Biochemist: The target is a histidine kinase from Pelagibaculum spongiae, possibly just one domain of it.

Target sequence: MHMIGQSEMQHLDNEVLDELQDIMGKDFSLLISTFVSDSLHRFESMRDHWVAGDMVALSRDVHSLKGSSSNVGAVSLSEFCQQLEVQVKAGEMDSIEMILDMIGKERSTVCQLMEVFL

Starting minibinder: DDEREEKFYSILKILVDRLEERAEEQGADDRIRAKARDARRYLENSPFSPDDWELIFRLLRKILKELRESQ

Structural biologist: All structures and binding outcomes here are computed by a prediction model, not measured.

Biochemist: How does the binder fare with p.Ile14Tyr/p.Glu54Tyr? Ile14, in helix 1, touches target Met24 and Asp27; Glu54, in helix 3, meets Gly67 and hydrogen-bonds through its backbone to Asn71.

Structural biologist: Computed binding goes down sharply, and no reliable complex emerges. Either bulky ring might crowd the interface, but their effects can't be separated.

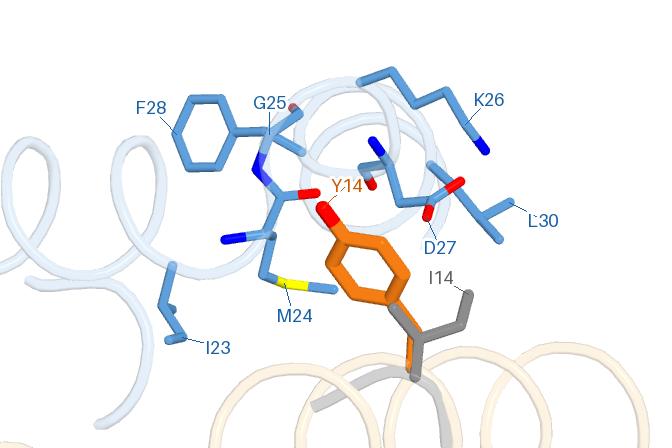
Edit p.Ile14Tyr overlaid on the earlier pose near target Met24 and Asp27, with the old side chain gray, the new orange and target residues blue. Each close-up shows one of several predicted models, with close polar atoms joined by dashes; a bond that most other predictions lack is treated as absent in the text.

Biochemist: What about p.Arg18Met? The binder's Arg18 rests against target Ile23.

Structural biologist: That candidate is predicted to bind much more weakly, with no dependable placement. Methionine should suit an isoleucine neighbor, so perhaps arginine's charge matters beside this acidic stretch of target.

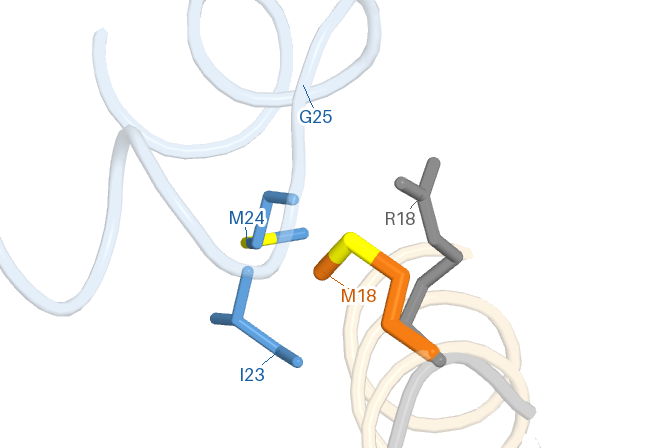
Edit p.Arg18Met overlaid on the earlier pose near target Ile23, Met24 and Gly25.

Biochemist: And p.Glu54Arg/p.Phe57Leu? Glu54 lies by target Gly67 and Asn71, while Phe57 touches Leu20, Leu31 and Asn71.

Structural biologist: The pair is predicted to weaken binding. Arg54 adds target Ser64, but Leu57 keeps only Asn71. Losing the hydrophobic contact with both leucines is a plausible cause, though neither edit is isolated.

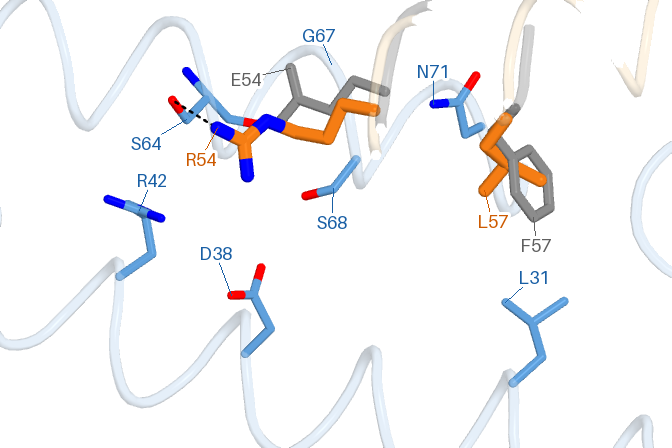
Edits p.Glu54Arg/p.Phe57Leu with target Leu31, Ser64, Gly67 and Asn71.

Biochemist: What does p.Phe8Asp do? Phe8, in binder helix 1, sits against target Thr34 and Asp38.

Structural biologist: Computed binding falls steeply. The binder repositions, Asp8 only grazes target Ser64, and binder Arg4 loses its salt bridge to Asp38. Replacing a ring with a negative charge beside that aspartate probably both removes packing and adds repulsion.

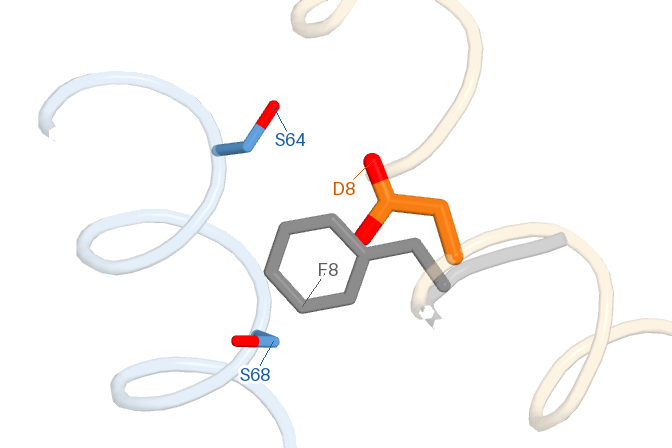
Edit p.Phe8Asp near target Ser64 and Ser68, with the old binder overlaid on the new pose.

Biochemist: Take p.Arg22Lys/p.Arg68Glu. Arg22 touches target Ile23 and forms a salt bridge and hydrogen bond with Asp22; Arg68 pairs with target Glu19.

Structural biologist: This candidate is predicted to bind more weakly. Lys22 retains only Ile23, and Glu68 faces the like charge of Glu19. Giving up the salt bridges to this acidic patch likely contributes.

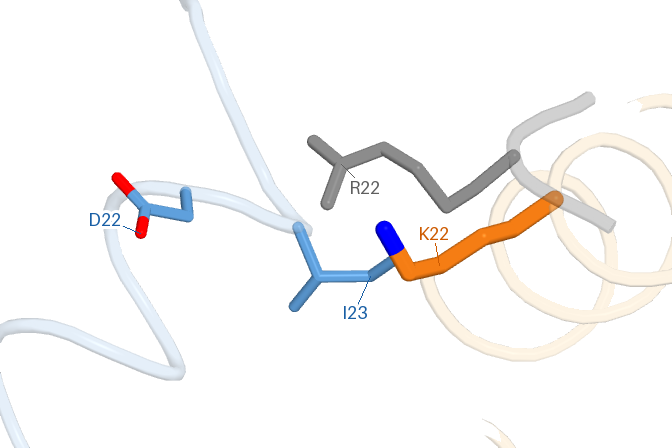
Edit p.Arg22Lys beside target Asp22 and Ile23.

Biochemist: How about p.Leu15His, where the binder's leucine touches target Ile23?

Structural biologist: It is predicted to weaken binding greatly, leaving the complex uncertain. Histidine's polar ring is probably a poor match for this hydrophobic surface.

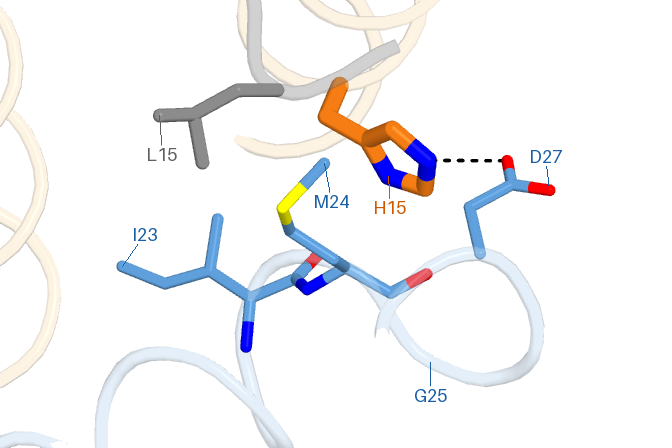
Edit p.Leu15His near target Ile23, Met24 and Asp27.

Biochemist: Suppose the edit is p.Phe57Gln, replacing the ring against target Leu20, Leu31 and Asn71.

Structural biologist: Computed binding drops a long way, and the binder finds no convincing position. An amide presumably can't cover those leucines as phenylalanine does, which fits the earlier Leu57 candidate.

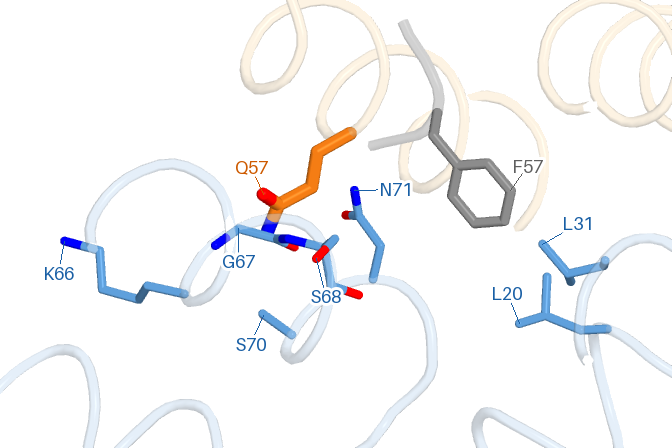
Edit p.Phe57Gln overlaid on the earlier pose near target Leu20, Leu31 and Asn71.

Biochemist: What happens with p.Leu19Phe? Binder Leu19 also leans on target Ile23.

Structural biologist: The candidate is predicted to bind far more weakly. Phe19 still touches Ile23, and binder Arg61 loses target Leu20, but those contacts don't explain so large an effect.

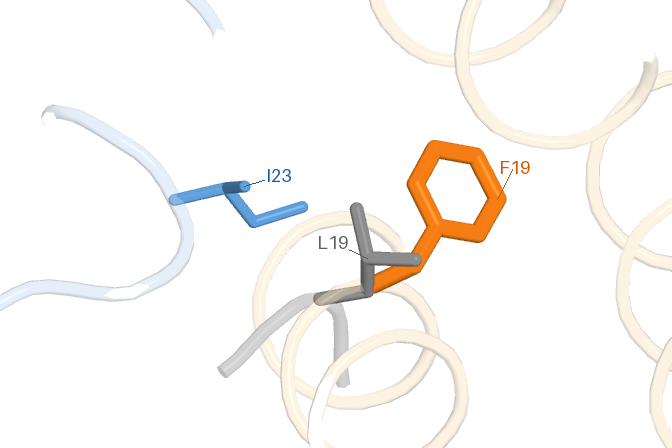
Edit p.Leu19Phe beside target Ile23.

Biochemist: And p.Phe8Trp, at the ring touching target Thr34 and Asp38?

Structural biologist: Computed binding goes up, and this becomes the working design. Trp8 keeps those partners and adds target Leu31 and Phe35, so the larger ring probably fills the site better. Binder Arg61 also leaves Leu20 and hydrogen-bonds to Ser70's backbone.

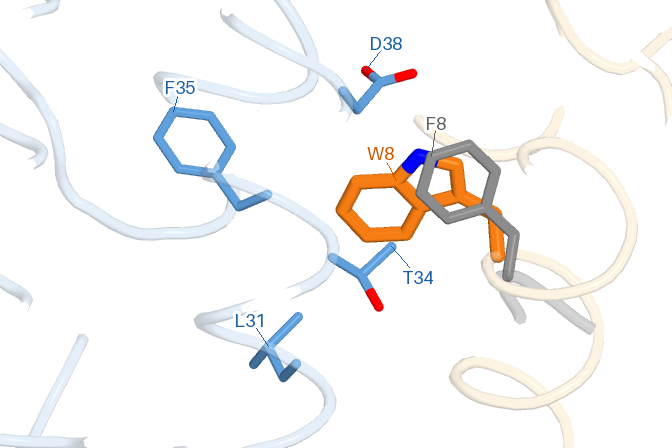
Edit p.Phe8Trp with target Leu31, Thr34, Phe35 and Asp38.

Biochemist: On that background, what about p.Trp53Phe/p.Arg61Gln in helix 3? Trp53 touches target Ser68; Arg61 meets Val16, Asn71 and the Ser70 backbone.

Structural biologist: Computed binding hardly moves, so neither edit is kept. Phe53 has no consistent partner, while Gln61 touches target Leu20 and hydrogen-bonds to Asn71's backbone. The new contacts may offset the lost ones.

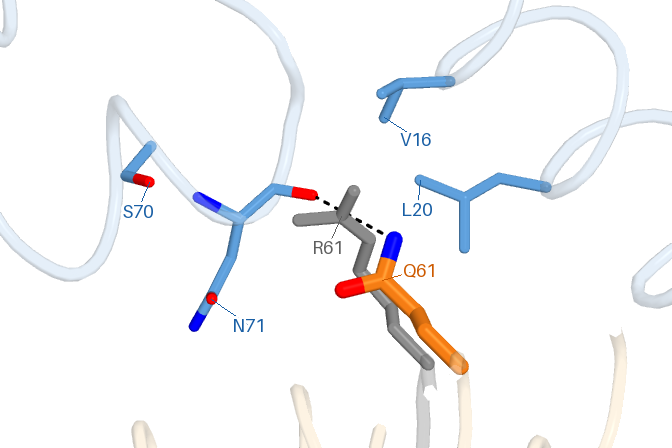
Edit p.Arg61Gln with target Val16, Leu20, Ser70 and Asn71.

Biochemist: Then p.Arg58His? The binder's Arg58 just brushes target Asn71.

Structural biologist: Predicted binding is essentially unchanged, and the working design stands. His58 is equally marginal against Asn71, suggesting this position contributes little.

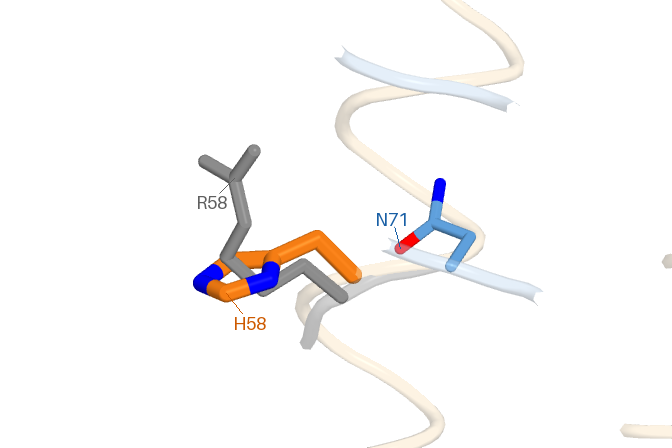
Edit p.Arg58His near target Asn71.

Biochemist: Consider p.Trp8Thr/p.Trp53Arg. Trp8 covers target Leu31, Thr34, Phe35 and Asp38, and Trp53 touches Ser68.

Structural biologist: Together they are predicted to weaken binding severely, with no trustworthy arrangement. Losing the ring at position 8 would fit the other candidates there, but Arg53 could also contribute.

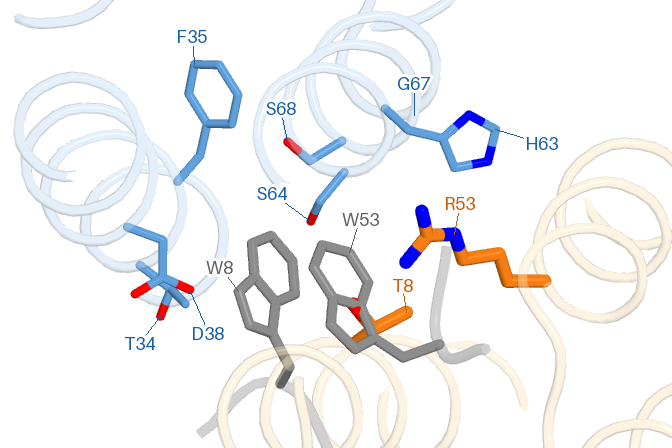
Edits p.Trp8Thr/p.Trp53Arg near target Thr34, Phe35, Asp38 and Ser68.

Biochemist: How does p.Lys7Leu/p.Phe57Leu compare? Lys7 skims target Thr34, and Phe57 still meets Leu20, Leu31 and Asn71.

Structural biologist: Computed binding goes down. Leu7 stays peripheral, Leu57 again loses both target leucines, and binder Trp8 loses Leu31. The recurring pattern points toward position 57, without proving it.

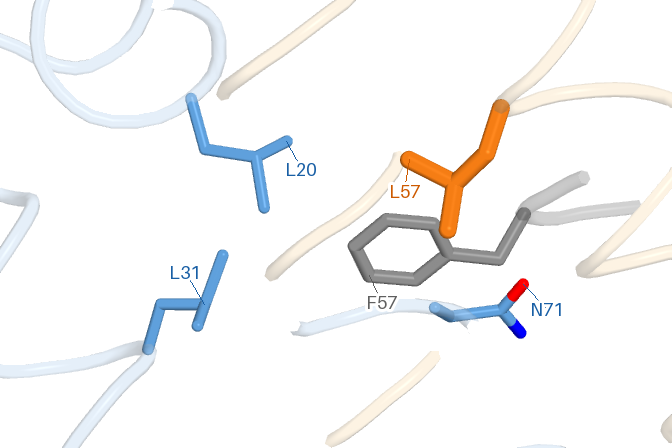
Edit p.Phe57Leu with target Leu20, Leu31 and Asn71.

Biochemist: What of p.Leu64Glu? Leu64, in binder helix 3, lies against target Glu19 and Ile23.

Structural biologist: It is predicted to bind much more weakly. Glu64 keeps Ile23 but sits near target Glu19 and Asp22, where repulsion is likely. Binder Glu54 and Arg61 also lose their hydrogen bonds to Asn71 and Ser70, respectively.

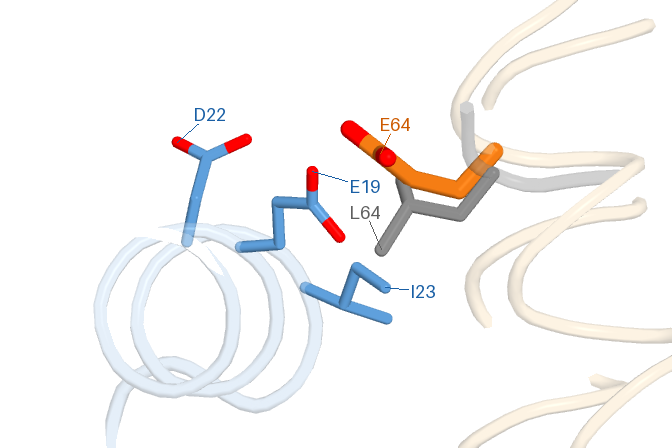
Edit p.Leu64Glu with target Glu19, Asp22 and Ile23.

Biochemist: And p.Leu15Phe/p.Arg22Glu? Both old residues touch target Ile23, and Arg22 also pairs with Asp22.

Structural biologist: Computed binding stays roughly level, so the pair isn't adopted. Phe15 spreads across target Leu20, Ile23 and Met24, while Glu22 faces Asp22's negative charge. Extra packing may cancel repulsion. Position 15 evidently can hold a ring, so histidine's difficulty was more likely polarity than size.

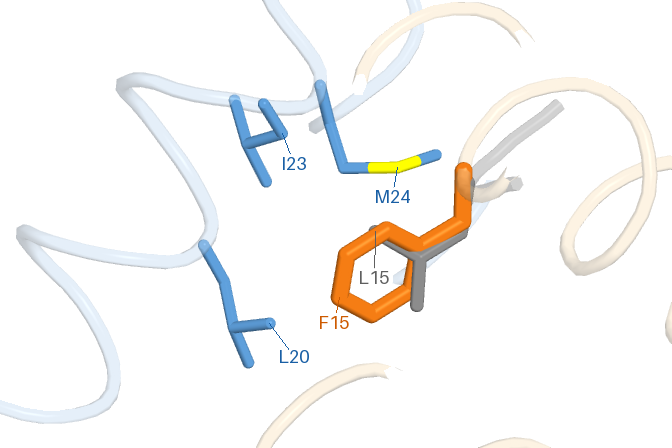
Edit p.Leu15Phe with target Leu20, Ile23 and Met24.

Biochemist: What follows from p.Ile11Ala/p.Glu54Asn? Ile11 touches target Leu30, Leu31 and Thr34; Glu54 meets Gly67 and Asn71.

Structural biologist: The pair is predicted to strengthen binding, and both edits join the working design. Ala11 keeps the leucines but releases Thr34, which binder Lys7 now contacts more fully. Asn54 retains Gly67 and Asn71 and adds hydrogen bonds to the backbones of target Ser64 and Ser68. Trp8 trades Leu31 for Ser68. A short amide may suit that backbone, although the credit can't be divided between the edits.

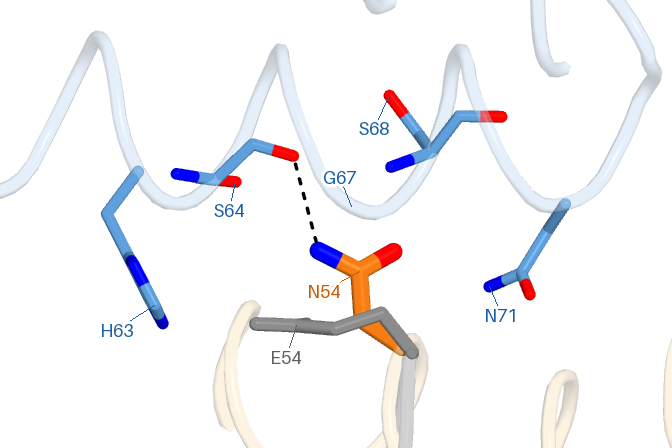
Edit p.Glu54Asn with target Ser64, Gly67, Ser68 and Asn71.

Biochemist: Which design is best overall?

Structural biologist: The one carrying p.Phe8Trp/p.Ile11Ala/p.Glu54Asn. It has a confidently modelled interface and is predicted to bind far more tightly than the start.

Final sequence: DDEREEKWYSALKILVDRLEERAEEQGADDRIRAKARDARRYLENSPFSPDDWNLIFRLLRKILKELRESQ

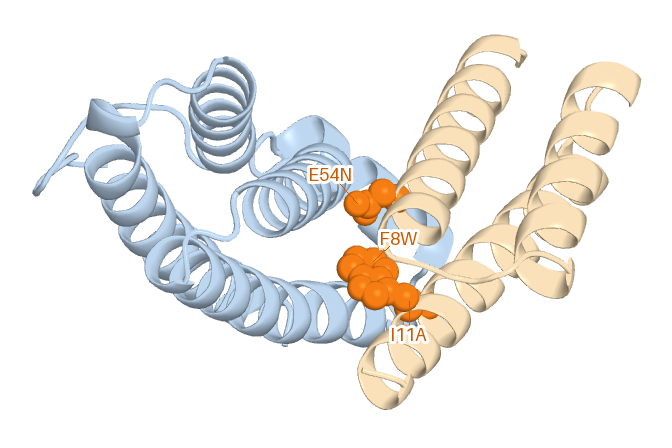
The whole final complex, target pale blue and binder pale orange, with side chains that differ from the start as orange spheres.

Biochemist: So what does this target want from a binder?

Structural biologist: The predictions favor hydrophobic coverage from helices 1 and 3, anchored by aromatic rings: Trp8 against target Thr34, Phe35 and Asp38, and Phe57 against Leu20 and Leu31. Around target Ile23, they favor a nonpolar residue at binder position 15 and leucine at 19 and 64. Ala11 by the target's leucines and Asn54 by its Ser64 to Ser68 backbone are favored as a pair.

Positive charges complement the target's acidic residues: in the final model, binder Arg4 pairs with Asp38, Arg18 with Asp27, Arg22 with Asp22 and Arg68 with Glu19. Position 58 appears tolerant, and 22, 53 and 61 accept some changes in combination.

The predictions argue against acidic residues at binder positions 8 and 64, smaller or polar replacements at 57, histidine at 15, methionine at 18, phenylalanine at 19, and tyrosines together at 14 and 54.